The target was an HTH marR-type domain-containing protein from Bacteroidales.

Target sequence: MKTICAMRDVFKAMGNFETAFEKMYQITLNEAMILCALKEASEKVTATNLSKQTELSPSHTSKMLRILEEKGLIVRSLGSEDRRQMYFHLTHTGKQRVNELELDKVEIPDLLKPLFK

Starting minibinder sequence: SPSSSERAALRAELEDLKGDIEYFIEVLEEELREGRGSLSEEEVREIERILERFRLFRKMARARLRALQ

Predicted complex (target, then binder):
């Protein structure tokens, strides 16, 4: 088996896609994962929910949320409950950005295509 | 909407891709453990950079598989 050659090909394909994605949409793939999670949520979403769903650490999740907020793509709000939980929501611009993630504008390497079917 | 056989085929492709990524991660993590005293700082940073990318795509594959359930 040519596992080492396959590993190099996969890494290069991932890097090329990641670079093209970030150039086209001006957000990282991790940031996009958070936005997609917010779009798909049926209930109010906390940072803990997002950390678990995206498999990012709490600190990394908090960093991504600050970046997305600075970009105007999400907003936070306090819950009305005694615990004062912080919830996150897409802004109008954030909803548009998620809907504009049309992968036909970014070349998807063949080996990565199952991620986007 | 996809048929149950189309969904099964896509799930199989995703499991194969995820499996390859997980194997690559394991190989690189072992190299960091075994090469700790012999790898230069530059080599360690390179391997860590590669791992970060593979872990990102592993997360994407896991998320996509959850969505197919």
């Amino acid at each position: 088996m040519k596992t080492i050659c396959a590993m190099r090909d996969v890494f290069k394909a991932m890097g090329n896609f990641e670079t093209a994605f970030e150039k086209m949409y001006q957000i990282t793939l991790n940031e996009a994962m958070i936005l997609c999670a917010l779009k798909e949520a049926s209930e109010k979403v906390t940072a803990t929910n997002l950390s678990k769903q995206t498999e990012l650490s709490p600190s990394h999740t908090s960093k991504m949320l600050r970046i997305l907020e600075e970009k105007g793509l999400i907003v936070r709000s306090l819950g009305s409950e005694d615990r004062r939980q912080m919830y996150f929501h897409l802004t109008h611009t954030g909803k548009q950005r998620v809907n504009e993630l049309e992968l036909d504008k970014v070349e998807i390497p063949d080996l990565l295509k199952p991620l986007f079917k | 909407s996809p048929s149950s056989s189309e969904r099964a085929a896509l799930r199989a492709e995703l499991e194969d891709l995820k499996g390859d990524i997980e194997y690559f991660i394991e190989v690189l993590e072992e190299e960091l453990r075994e090469g700790r005293g012999s790898l230069s700082e530059e080599e360690v940073r390179e391997i860590e950079r590669i791992l970060e990318r593979f872990r990102l795509f592993r997360k994407m594959a896991r998320a996509r598989l959850r969505a197919l359930q």

All structures and outcomes described here were computed rather than measured.

## Mutant 1: Phe57→Asp

Phe57, on the binder's second helix, lay against target Met14, Phe17, Leu29, Leu112 and Leu115. With Phe57→Asp applied, predicted binding was greatly reduced. No reliable complex emerged, probably because a carboxylate is costly to bury among nonpolar side chains. The starting design remained the parent.

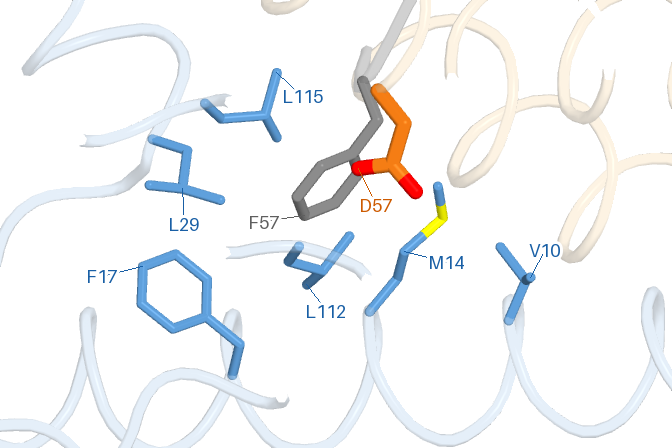
Phe57→Asp overlaid on the parent's pose, with the old side chain gray, the new one orange and target residues, including Met14, Phe17 and Leu29, blue. These views use one predicted model apiece and draw its polar contacts as dashes; some don't hold up in repeat predictions, and the text doesn't count them.

## Mutant 2: Lys59→Ile

Binder Lys59, on the second helix, rested against target Glu55. The Lys59→Ile mutant was predicted to be far better able to bind. Isoleucine touched target Thr54 as well as Glu55, suggesting that a branched hydrocarbon fitted this surface well. Binder Arg58 replaced Arg66 in a salt bridge to Glu55, and binder Glu52 reached target Leu56 and His60, which may also have helped. This mutant became the parent.

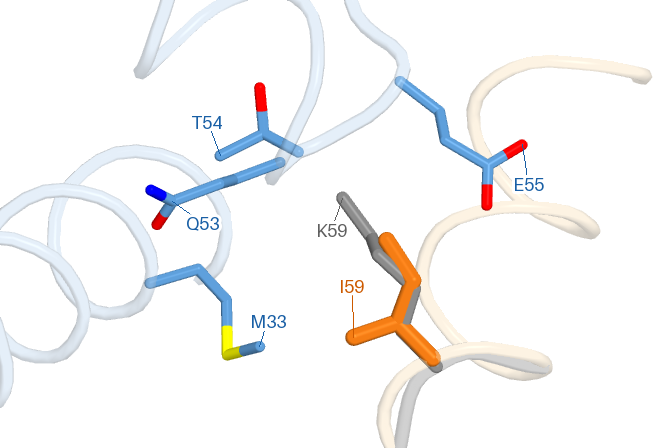
Lys59→Ile near target Met33, Thr54 and Glu55, with the earlier binder overlaid on the new pose.

## Mutant 3: Phe54→Leu

Phe54, on the binder's second helix, contacted target Met7, Val10, Phe11 and Met14. Carrying Phe54→Leu, the binder was expected to bind less strongly. Leucine kept only Phe11 and Met14, apparently lacking the ring's reach along the target helix. The parent was retained.

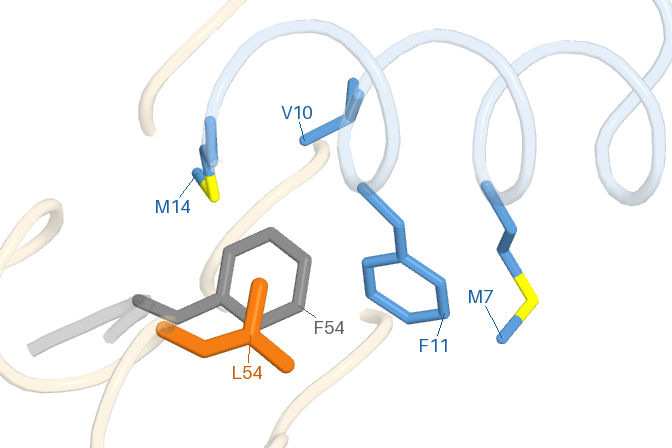
Phe54→Leu beside target Met7, Val10, Phe11 and Met14.

## Mutant 4: Leu14→Ala

On the first helix, binder Leu14 met target Pro114 and Leu115. Leu14→Ala was computed to favor binding. Alanine only grazed Pro114, and binder Glu13 lost its salt bridge to target Lys117, but binder Arg64 gained a hydrogen bond to the Pro114 backbone. The smaller side chain may have let the target's C-terminal end settle differently. The mutation was carried forward.

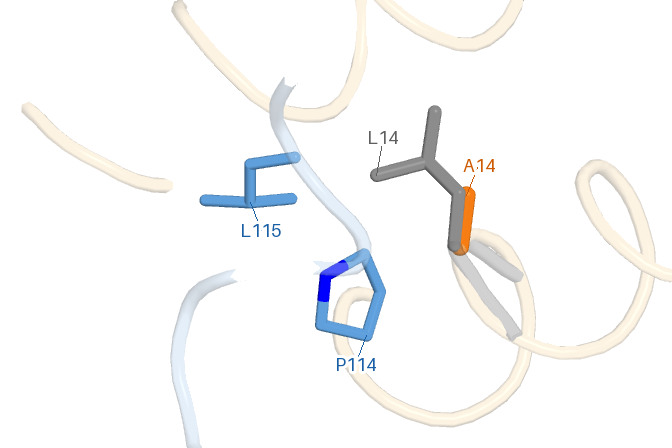
Leu14→Ala beside target Pro114 and Leu115.

## Mutant 5: Phe54→Leu with Ala14

In the new parent, binder Phe54 touched target Met7, Phe11 and Met14. With Phe54→Leu applied, modelled binding was reduced. Leucine reached only Met14, again suggesting that this patch needed the broad aromatic surface. Phe54 was kept.

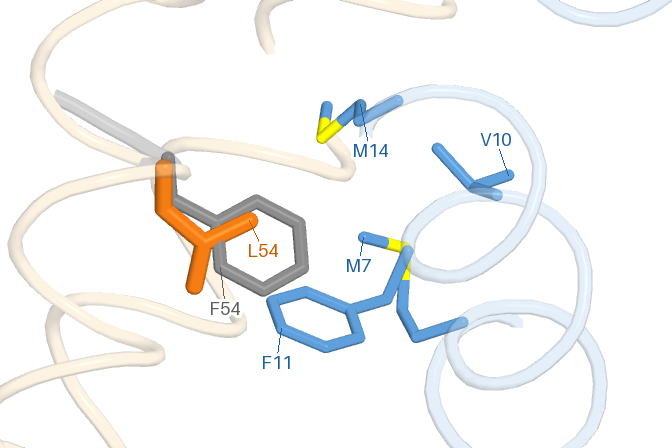
Phe54→Leu in the Ala14 parent, near target Met7, Val10, Phe11 and Met14.

## Mutant 6: Leu17→Val

Binder Leu17, on the first helix, nestled against target Leu112, Pro114 and Leu115. Leu17→Val was predicted to leave the binder less able to bind. Valine lost Leu112, and binder Asp20 lost its salt bridge to target Lys2. Although still nonpolar, valine is shorter and less suited to a helix, and either property could have mattered. The parent was unchanged.

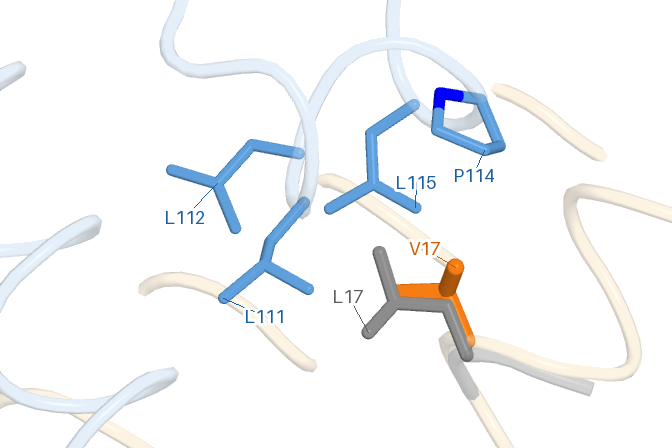
Leu17→Val beside target Leu112, Pro114 and Leu115.

## Mutant 7: Leu17→Glu

Leu17→Glu altered the same binder contact with target Leu112, Pro114 and Leu115. This mutant was expected to bind far less strongly. It could not be placed on the target with confidence and was discarded. Charge in this hydrophobic patch appeared more damaging than a shortened side chain.

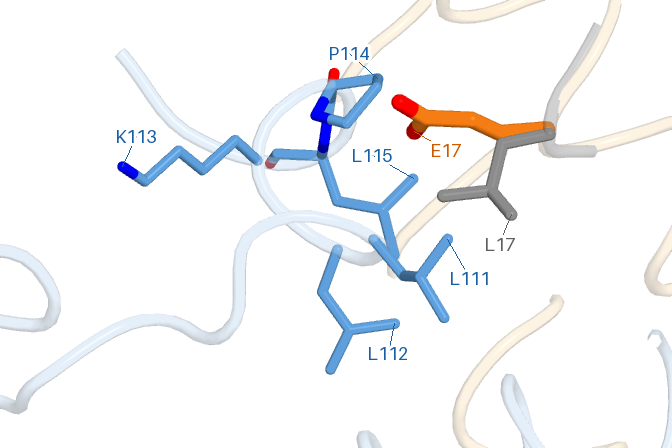
Leu17→Glu overlaid on the parent's pose, near target Leu112, Pro114 and Leu115.

## Mutant 8: Phe57→Leu

Binder Phe57 now contacted target Met14, Phe17, Glu18, Leu29 and Leu112. Phe57→Leu strongly disfavored predicted binding. Leucine held only Met14 and Leu112, and binder Ile21 also lost target Met14. Together with the aspartate mutant, this suggested that the pocket required bulk as well as hydrophobicity. Phenylalanine stayed.

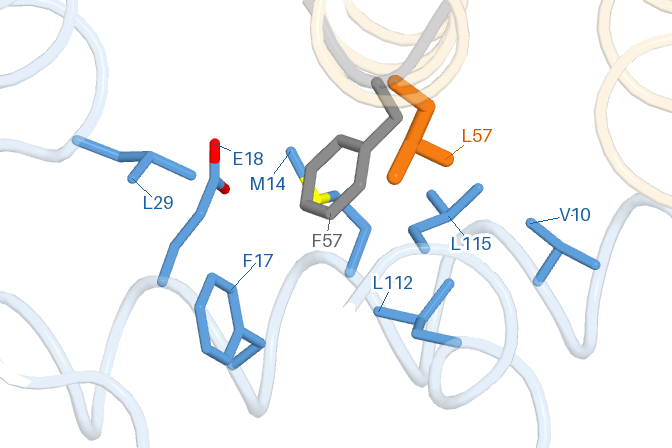
Phe57→Leu among target Met14, Phe17, Glu18, Leu29 and Leu112.

## Mutant 9: Asp20→Gln

Asp20, on the binder's first helix, formed a salt bridge with target Lys2. With Asp20→Gln applied, computed binding was roughly maintained. Glutamine made no persistent contact, while binder Tyr23 and Phe24 picked up target Thr3 and Ala6, respectively. Either the salt bridge contributed little or the new packing offset its loss. The mutation was not adopted.

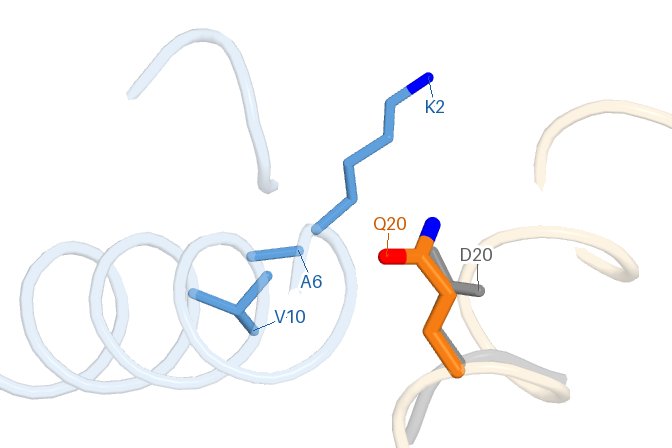
Asp20→Gln near target Lys2, Ala6 and Val10.

## Mutant 10: Glu52→Tyr

Binder Glu52, on the second helix, touched target Leu56 and hydrogen-bonded to target His60. The Glu52→Tyr mutant was predicted to be far less able to bind. Tyrosine touched both residues and hydrogen-bonded to target Asn30, but the bond to His60 disappeared. The added contacts apparently could not replace the pairing of carboxylate and histidine. Glu52 was retained.

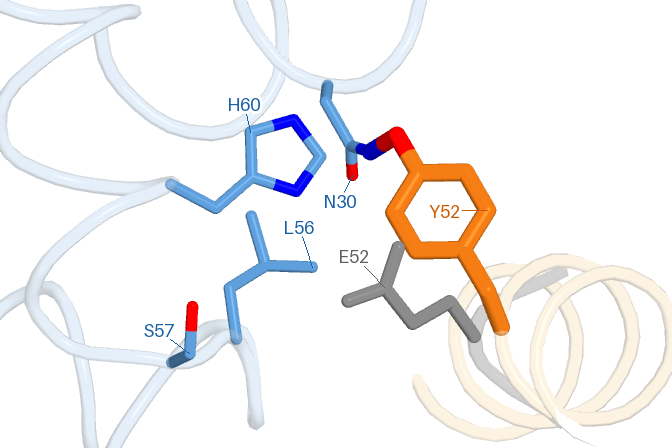
Glu52→Tyr beside target Asn30, Leu56 and His60.

## Mutant 11: Arg64→Glu

Late in the second helix, binder Arg64 hydrogen-bonded to the backbone of target Pro114 and Phe116 and lay against Leu115 and Phe116. Carrying Arg64→Glu, the binder was expected to bind much less strongly. Glutamate touched Leu115 and bonded to the backbone of target Lys117, but lost the original hydrogen bonds, probably because it cannot donate to carbonyl oxygens as arginine does. The parent stood.

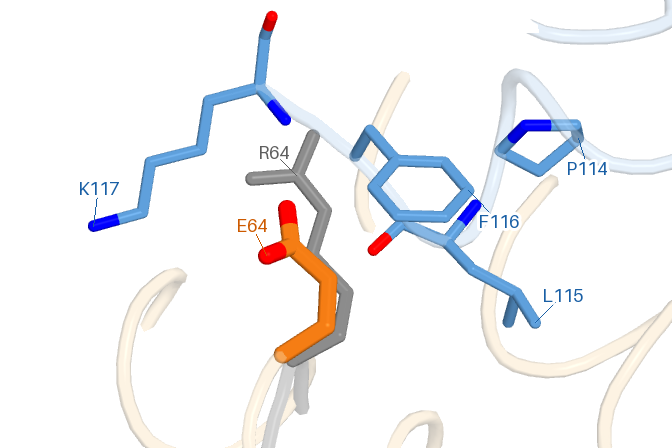
Arg64→Glu beside target Pro114, Leu115, Phe116 and Lys117.

## Mutant 12: Leu56→Asp

The binder's own Leu56, on the second helix, rested on target Leu29 and Met33. Leu56→Asp was computed to disfavor binding sharply. Aspartate hydrogen-bonded to target Asn30 but sat close to target Glu18, so charge repulsion probably compounded the loss of nonpolar packing. The mutant was set aside.

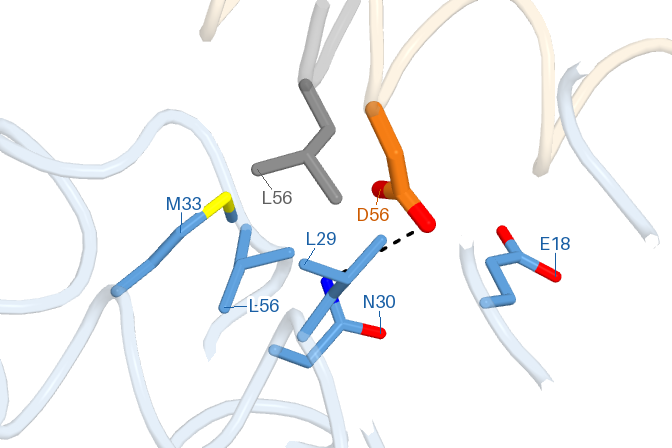
Binder Leu56→Asp near target Glu18, Leu29, Asn30 and Met33.

## Mutant 13: Leu56→Gly

Leu56→Gly changed the same binder residue facing target Leu29 and Met33. With this mutation, predicted binding was reduced. Glycine scarcely reached Met33 and may also have loosened the helix. The penalty was smaller than with aspartate, consistent with an extra cost for negative charge. Leucine was kept.

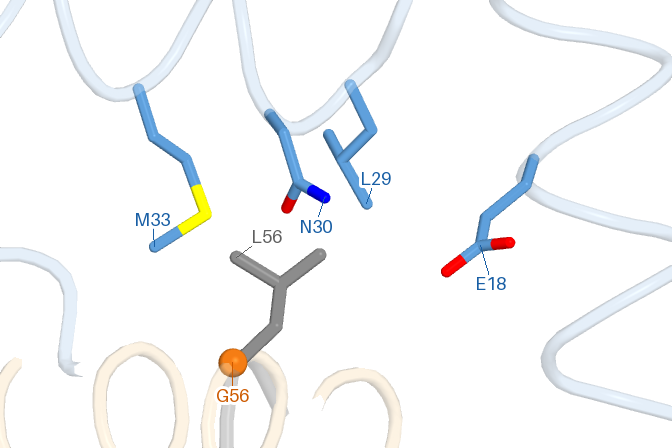
Binder Leu56→Gly near target Glu18, Leu29, Asn30 and Met33.

## Mutant 14: Arg64→Asp

Arg64→Asp replaced the binder arginine bonded to the backbone of target Pro114 and Phe116. The mutant was predicted to be far less able to bind. It gave no dependable pose and was dropped. Like glutamate, aspartate presumably offered nothing to the backbone carbonyls.

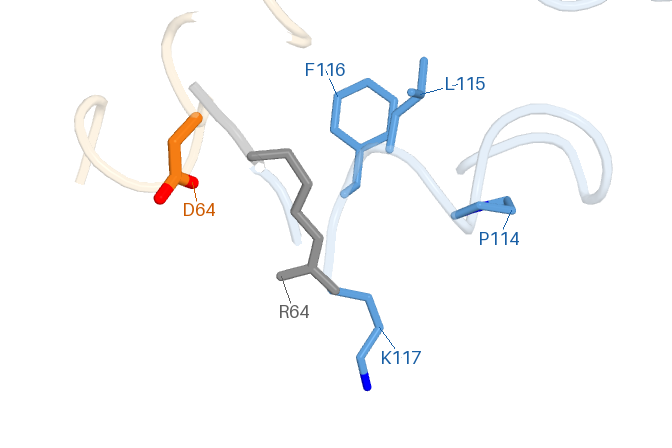
Arg64→Asp near target Pro114, Leu115, Phe116 and Lys117.

## Mutant 15: Arg64→Phe

Binder Arg64 also made packing contacts with target Leu115 and Phe116. Carrying Arg64→Phe, the binder was expected to bind far less strongly. Its placement was uncertain, so no contacts could be assigned. Because a neutral ring fared poorly, as the acids had, the likely requirement was arginine's hydrogen-bond donors or positive charge. Arg64 remained.

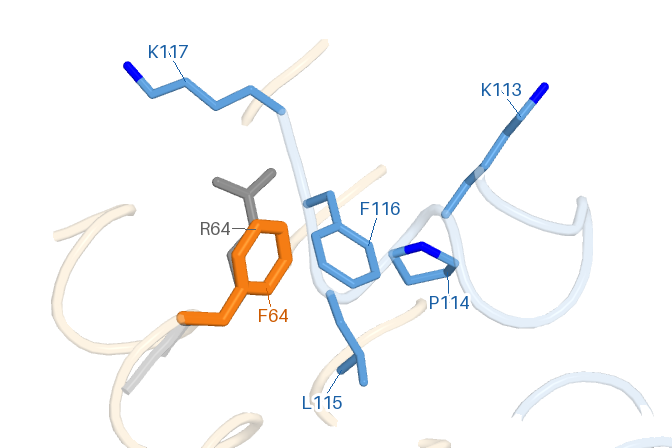
Arg64→Phe overlaid on the parent's pose, near target Pro114, Leu115 and Phe116.

## Mutant 16: Ile59→Asn

In the parent, binder Ile59 touched target Met33, Thr54 and Glu55. Ile59→Asn disfavored modelled binding. Asparagine exchanged that packing for a hydrogen bond to the backbone of target Gln53, probably a poor trade because an amide already bonds well to water. Isoleucine was retained.

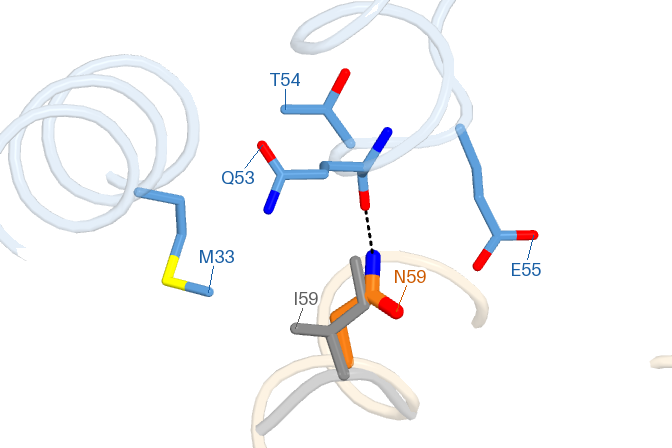
Ile59→Asn beside target Met33, Gln53, Thr54 and Glu55.

## Mutant 17: Ile50→Lys

Binder Ile50, on the second helix, lay against target Phe11. With Ile50→Lys applied, predicted binding was enhanced. Lysine still touched Phe11, plausibly through its methylene chain, so the local contacts did not explain the gain. A shift on the first helix may have contributed: binder Tyr23 gained target Thr3 and Ile4, and binder Phe24 gained Thr3, while binder Asp20 released target Lys2. The mutation was kept.

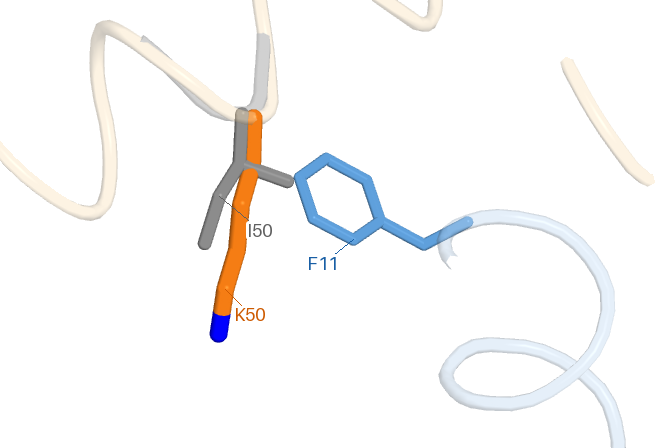
Ile50→Lys beside target Phe11.

## What the predictions favored

The best design combined Leu14→Ala, Ile50→Lys and Lys59→Ile. Its interface was confidently modelled, and it was predicted to bind far better than the starting design.

Final sequence: SPSSSERAALRAEAEDLKGDIEYFIEVLEEELREGRGSLSEEEVREIERKLERFRLFRIMARARLRALQ

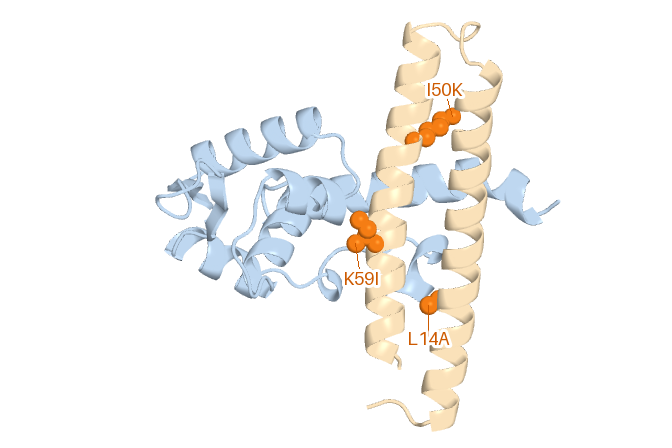
The final complex, with the target pale blue, the binder pale orange and the mutated side chains shown as orange spheres.

The predictions favored a well-filled hydrophobic center. This meant aromatic rings at binder position 57, against target Met14, Phe17 and Leu29, and at position 54, against target Met7, Phe11 and Met14. Around them, aliphatic side chains were preferred: binder Leu17 by target Leu112, Pro114 and Leu115, binder Leu56 by target Leu29, and binder Ile59 by target Met33 and Thr54.

Among polar contacts, the predictions favored arginine at binder position 64 for the target's C-terminal backbone and glutamate at 52 for target His60, whereas the salt bridge from position 20 was dispensable. Alanine suited position 14 and lysine position 50, so not every contact needed a large hydrophobic residue. The binder changes to avoid were acids at 17, 56, 57 or 64, smaller side chains at 17, 54, 56 or 57, asparagine at 59, and aromatic replacements for Glu52 or Arg64.